The target was a bacterial DUF433 domain-containing protein.

Target sequence: MKSTELEETNSIIQIDSEIMGGTPCFRGTRVPIQNLFDFLEADEPLSEFLDAFPTVSRKQAVSVIRIAEKSIIEMAV

Starting nanobody (both chains numbered sequentially): QVQLVESGGGLVQAGGSLRLSCAASGFTSANIVIGWYRQAPGKEREFVAAITWADGNTYYADSVKGRFTISRDNAKNTVYLQMNSLKPEDTAVYYCAVGLILFLRNPKSYLYWGQGTQVTVSS

Predicted structure:
Amino acid sequence: MKSTELEETNSIIQIDSEIMGGTPCFRGTRVPIQNLFDFLEADEPLSEFLDAFPTVSRKQAVSVIRIAEKSIIEMAV
Amino acid sequence: QVQLVESGGGLVQAGGSLRLSCAASGFTSANIVIGWYRQAPGKEREFVAAITWADGNTYYADSVKGRFTISRDNAKNTVYLQMNSLKPEDTAVYYCAVGLILFLRNPKSYLYWGQGTQVTVSS
């Protein structure tokens, strides 16, 4: 069981049916995780995302990127 | 290799029940979810339910809450969708899929999909 990895994820994101219809959000905010990736995919720098969504810290955003990277690397083992 | 095989679809009368199974193998990440999506003719794929692989937390679309239950059998690497109180509106091809918890509700972000199993609910 990879409980430490899931604990890290749960400390950064929140899934609550009452918040954005159950869409994963940055913990403590109503900002969807997808918004970060939408910005990056549109050729906007991380700093622009953080300016647009000031309730999200840089540490939270970088942590989500790290979680996504790690999850993909581990998926097909 | 990641493999997903759905079974248990069929024809059932409104008010009836079906249990879908998804045999899932080939992945180890703690941040994996197994999701059920459905697609009716002429519609986009719609989120139904998901379960986290590591700790078994469950998530449901509002349209199925209280009627559908997602669960897993740790020993058999199988995820189940118990569908009760079925309505004609539940008629669709049901797909099992593997994705990341970060994108739990976004079908475009699910990485592996089964071939689907038909559920038809007659009135």

All structures and binding changes here were computed; none were measured.

The T52W/L100I variant was predicted to bind more strongly than the starting nanobody. In CDR2, T52 had made no steady contact, whereas tryptophan's broad ring reached the target's L6, T9 and N10. In CDR3, I100 kept leucine's contacts with the target's S71 and M75 and added I72, while the binder's L104 picked up the target's I15. Extra buried surface plausibly helped, though neither mutation was tested alone. This variant became the parent.

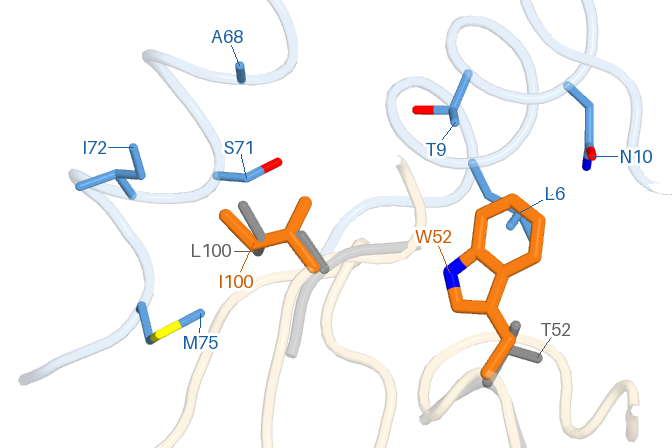
T52W and L100I near target L6, T9, N10, S71, I72 and M75, with old side chains gray, new ones orange and target residues blue. Dashes in these pictures mark polar contacts in a single prediction; only those that persist from model to model count as bonds in the text.

Following A30I, the target was predicted to be bound about as well as by the parent. The larger CDR1 side chain touched the target's K2 as well as E5, but the binder's I100 lost the target's I72. Charged neighbors probably offered little reward for extra hydrocarbon, and the parent was kept.

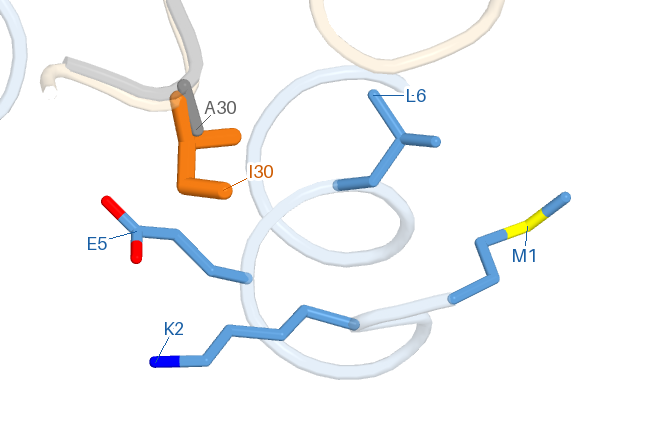
A30I beside target M1, K2, E5 and L6.

Once F27E and L104K were introduced, the nanobody became a far weaker binder in the model, with no reliable pose. F27 in CDR1 had only grazed the target's M75, while L104 in CDR3 had rested on its I15 and P24. A charge on that nonpolar patch could have been costly, as could losing an aromatic that often supports CDR1. Both were discarded.

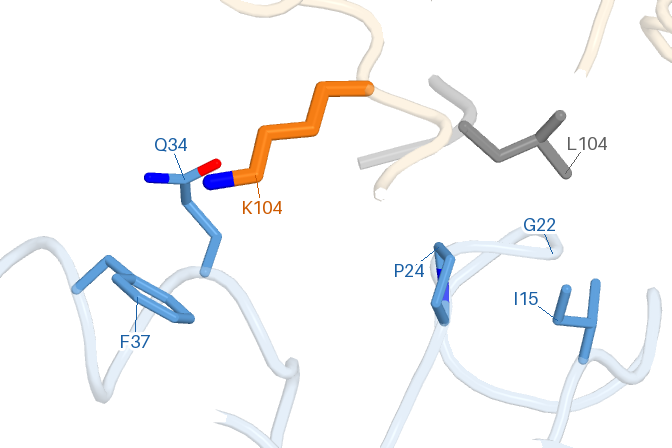
L104K overlaid on the parent's pose, near target I15, G22 and P24.

Let's talk about T28F with R105S. The pair was predicted to hurt binding and was dropped. T28 in CDR1 had hydrogen-bonded to the backbone of the target's E74 and touched V77; R105 in CDR3 had bonded to the backbone of its G21 and lain against G22. Neither replacement held a steady contact, plausibly because phenylalanine lacks a hydroxyl and serine lacks reach. The binder's N31 also lost its bond to target S71, and I100 left target I72 and M75.

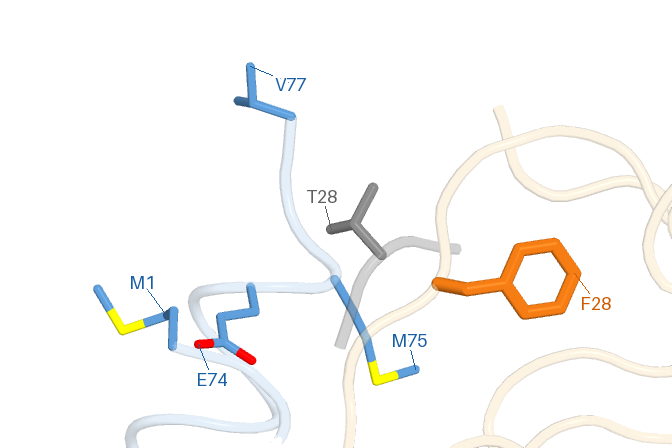
T28F beside target E74, M75 and V77.

With L102I, the binder underperformed the parent in the prediction. This CDR3 leucine had sat among the target's I13, I33, I67 and A68, and isoleucine missed I33. Branching closer to the backbone apparently suited this hydrophobic pocket less well, despite a new hydrogen bond from binder S29 to target E74. Leucine stayed.

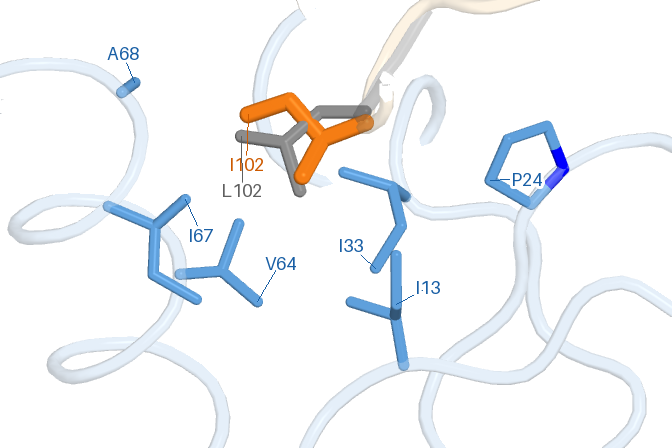
L102I among target I13, I33, I67 and A68.

According to the structural model, S109Y with L111P increased binding. In CDR3, S109 had hardly reached the target's Q34, but tyrosine lay against it and hydrogen-bonded to both Q34 and E41. P111 kept leucine's contact with target M75, although binder I100 lost target I72. Tyrosine's reach and proline's stiffening of the loop could each have contributed. Both were carried into the new parent.

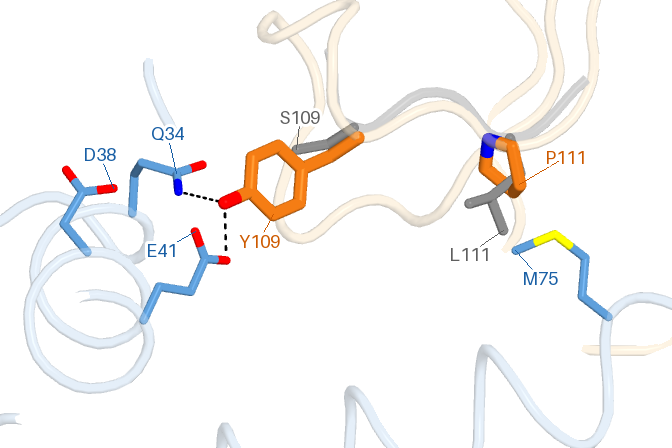
S109Y and L111P with target Q34, E41 and M75.

The F103M variant was predicted to bind less strongly and was set aside. Methionine kept this CDR3 position's contacts with the target's Q34 and F37 and added I33. However, the binder's L102 lost I33, its I100 lost M75, and its N31 lost the bond to S71. A flat, rigid ring against target F37 may have seated the loop better than a flexible chain.

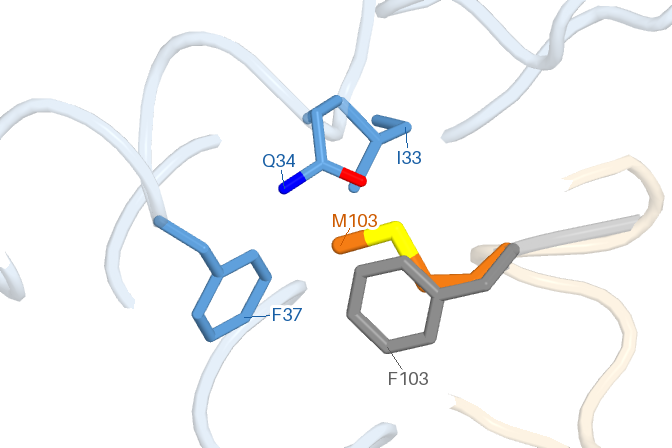
F103M beside target I33, Q34 and F37.

Following I100N and L102W, the target was expected to be bound far worse than by the parent, and no dependable pose emerged. Binder I100 had touched the target's S71 and M75, and L102 had filled the pocket by I13, I33, I67 and A68. Asparagine's polarity, tryptophan's bulk or both could have disrupted that packing. Neither was kept.

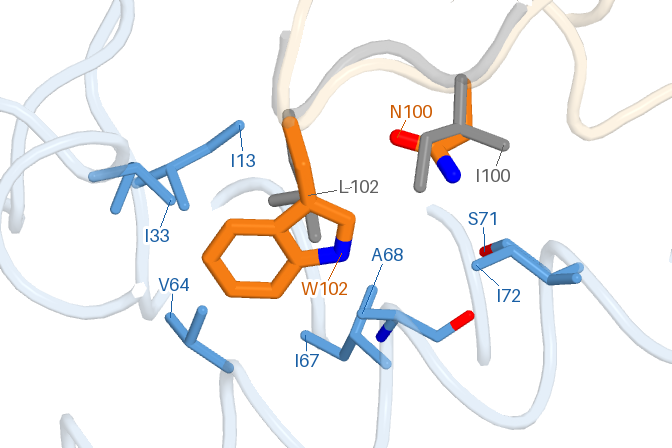
I100N and L102W overlaid on the parent's pose, near target I13, I33, I67, A68 and S71.

With N31S and F103K in place, the nanobody became a much weaker predicted binder whose position was uncertain. N31 in CDR1 had hydrogen-bonded to the target's T9 and S71, a span serine was probably too short to bridge. Lysine also put a charge where F103 had met the target's Q34 and F37. The parent stood.

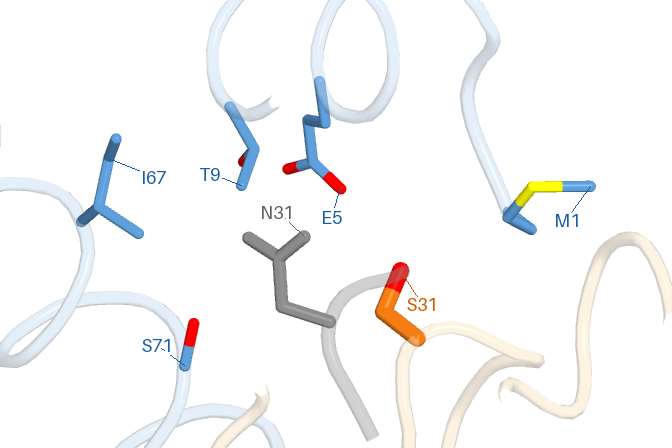
N31S overlaid on the parent's pose, near target E5, T9 and S71.

Next came D55G with K108E, which left predicted binding about the same and was not adopted. In CDR2, glycine gave up most of D55's contact with the target's L6, while binder A30 gained target K2. CDR3 position 108 made no steady contact with either charge. Both sites looked peripheral.

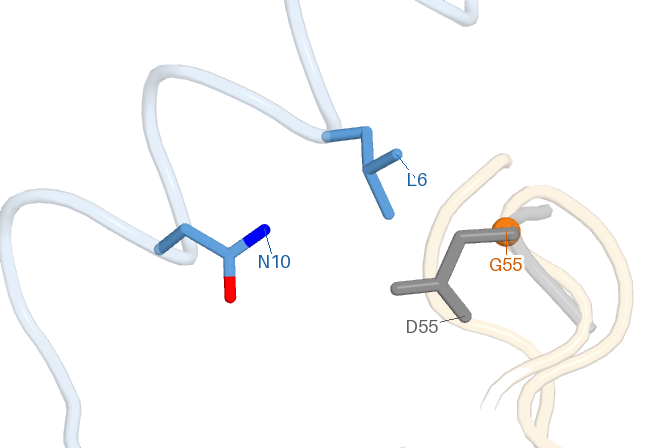
D55G near target L6 and N10.

When L102K and L104R were assessed, the binder fell far short of the parent in the model and could not be placed reliably. One leucine had occupied the target's I13/I33/I67/A68 pocket, and the other had covered I15 and P24. Burying positive charges there would likely have meant shedding water with little compensation. Both leucines stayed.

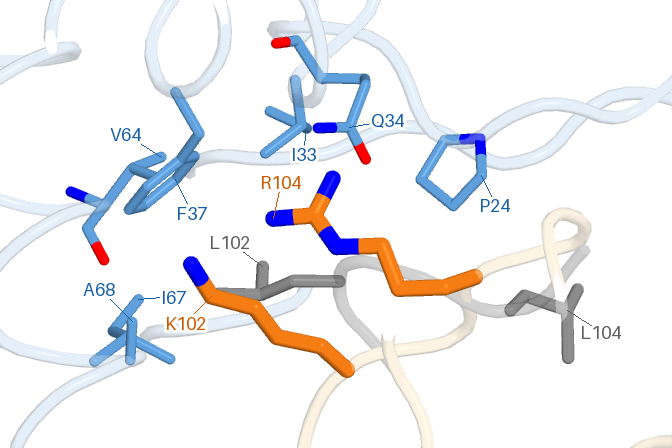
L102K and L104R overlaid on the parent's pose, near target P24, I33, I67 and A68.

In the structural model, A30S with Y109E left binding essentially unaffected. S30 lost alanine's contacts with the target's M1 and E5. E109 still hydrogen-bonded to target Q34, but sat near the like charge of E41 instead of bonding to it. Binder N31 also lost target T9, while F27 gained target M75. The contacts did not explain the tie, which cast doubt on tyrosine being essential. The parent was retained.

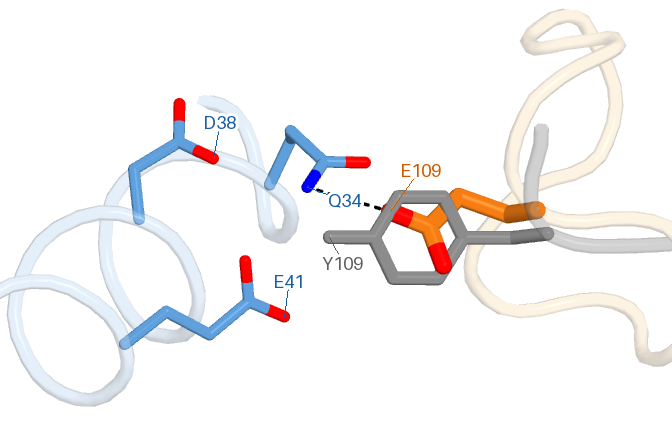
Y109E beside target Q34, D38 and E41.

The Y59L/L104P variant was expected to bind far less strongly, and its pose was unreliable. Y59 in CDR2 and L104 in CDR3 had both leaned on the target's I15, with L104 also touching P24. Smaller side chains may have uncovered that patch, and proline may have distorted the loop. The pair was rejected.

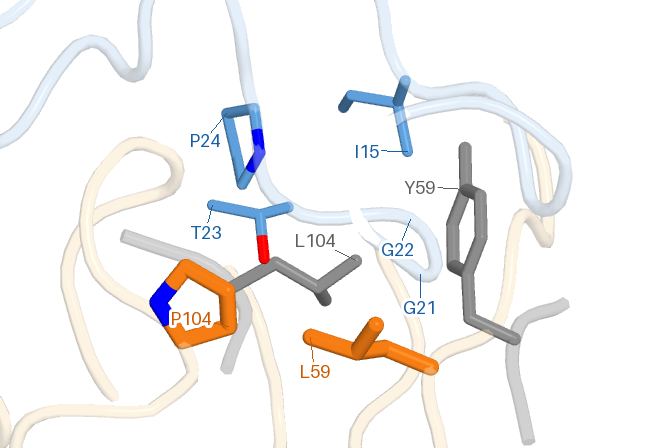
Y59L and L104P near target I15, G22 and P24.

After S29Y and F103W, the target was predicted to be held far worse than by the parent, with no trustworthy pose. S29 in CDR1 had touched the target's E74, and F103 its Q34 and F37. Both replacements added bulk, so crowding at either site was possible. Neither went forward.

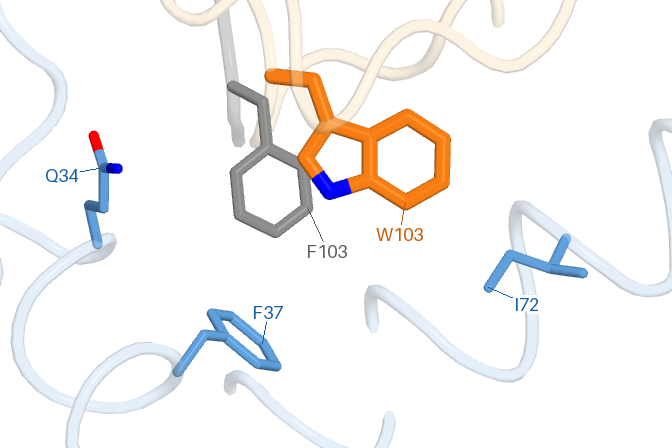
F103W beside target Q34, F37 and I72.

Once S29G was introduced, the nanobody became a tighter binder in the prediction. Glycine gave up serine's contact with the target's E74, and binder T28 lost its hydrogen bond to that residue's backbone, so the contacts did not account for the gain. Added backbone freedom may have let CDR1 settle against the target's C-terminal end. This became the parent.

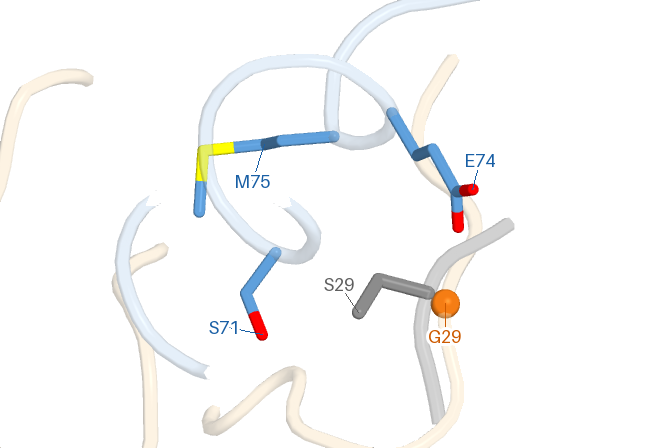
S29G near target S71, E74 and M75.

Now take G99A with P111V. Together they hurt predicted binding badly, leaving no credible pose. In CDR3, G99 had just brushed the target's M75, and P111 had rested on it. Since leucine had also worked at 111, lack of room at 99 was a reasonable suspect, though valine could have altered the loop too. Both were dropped.

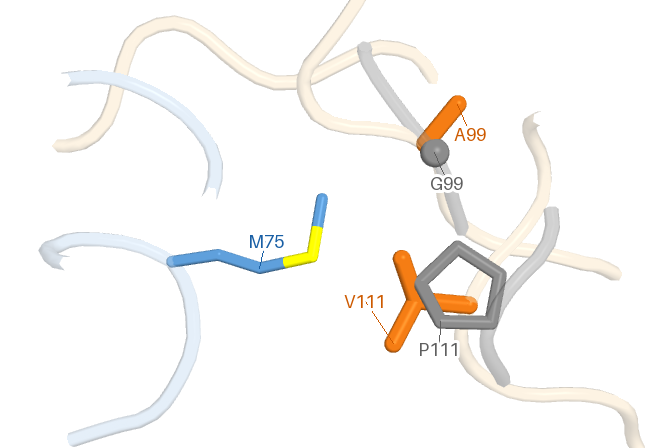
G99A and P111V overlaid on the parent's pose, beside target M75.

Assessed alone, L102M left the binder underperforming the parent in the model. Methionine kept the target's I13, I67 and A68 and reached I33, which leucine was no longer touching. Elsewhere, binder V98 gained target M75, while framework Q1 lost a backbone hydrogen bond with target V77. As with isoleucine, hydrophobicity alone seemed insufficient to match leucine's fit, so leucine stayed.

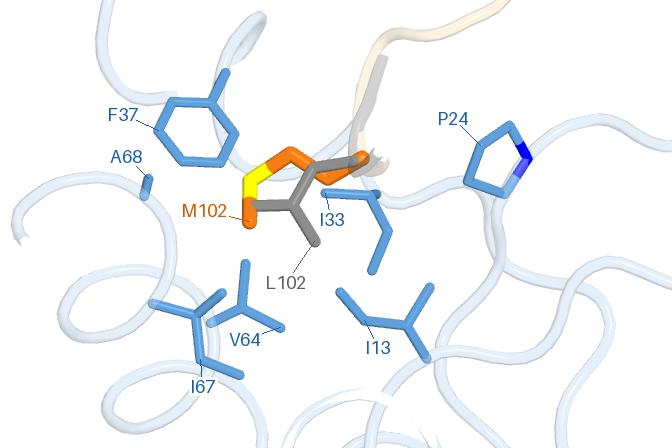
L102M among target I13, I33, I67 and A68.

According to the model, G99W with Y112F sharply decreased binding, and the pose became uncertain. Both CDR3 residues had bordered the target's M75, G99 only lightly. Phenylalanine removed just a hydroxyl, whereas tryptophan added a large ring system, making crowding at 99 the likelier, though unisolated, cause. The parent was kept.

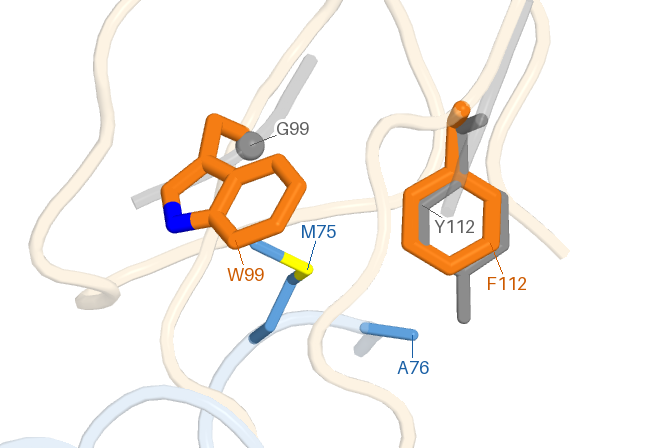
G99W and Y112F overlaid on the parent's pose, near target M75 and A76.

The best design overall carried S29G, T52W, L100I, S109Y and L111P. It was predicted to bind far better than the start, with a confidently modelled interface.

Final sequence: QVQLVESGGGLVQAGGSLRLSCAASGFTGANIVIGWYRQAPGKEREFVAAIWWADGNTYYADSVKGRFTISRDNAKNTVYLQMNSLKPEDTAVYYCAVGIILFLRNPKYYPYWGQGTQVTVSS

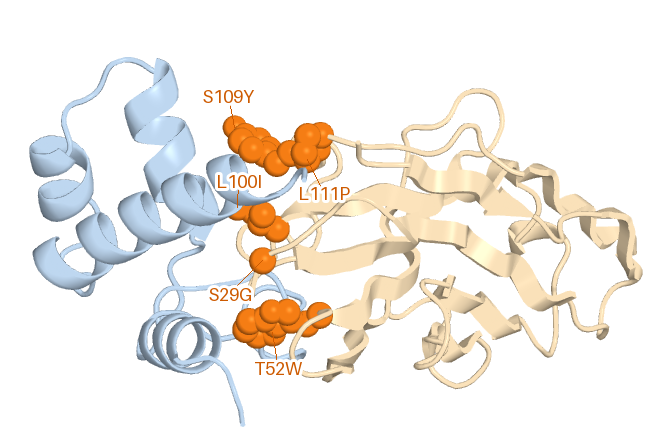
The final complex, with the target pale blue, the binder pale orange and side chains changed from the start as orange spheres.

For this target, the predictions favored a closely fitted hydrophobic CDR3. Binder I100 lay on the target's A68, S71 and I72, I101 on I13 and I15, L102 on I13, I67 and A68, F103 on Q34 and F37, and L104 on I15 and P24. Single mutations supported leucine at 102 and phenylalanine at 103 most directly. Binder I32, P111 and Y112 surrounded target M75.

Around that core, the favored design had a broad aromatic at 52 against target L6, T9 and N10, and a glycine at 29. Hydrogen bonds ran from binder N31 to target T9 and S71, from R105 to the G21 and G22 backbone, from N106 to Q34, and from Y109 to Q34 and E41. Backbone bonds from binder Q1, G26 and T28 held the target's C-terminal end. Binder positions 30, 55, 108 and 109 appeared more forgiving.

The models argued against charges at binder positions 102 to 104, tryptophan at 102 or 103, proline at 104, a polar residue at 100 and any side chain at 99, although each of those warnings came from paired mutations.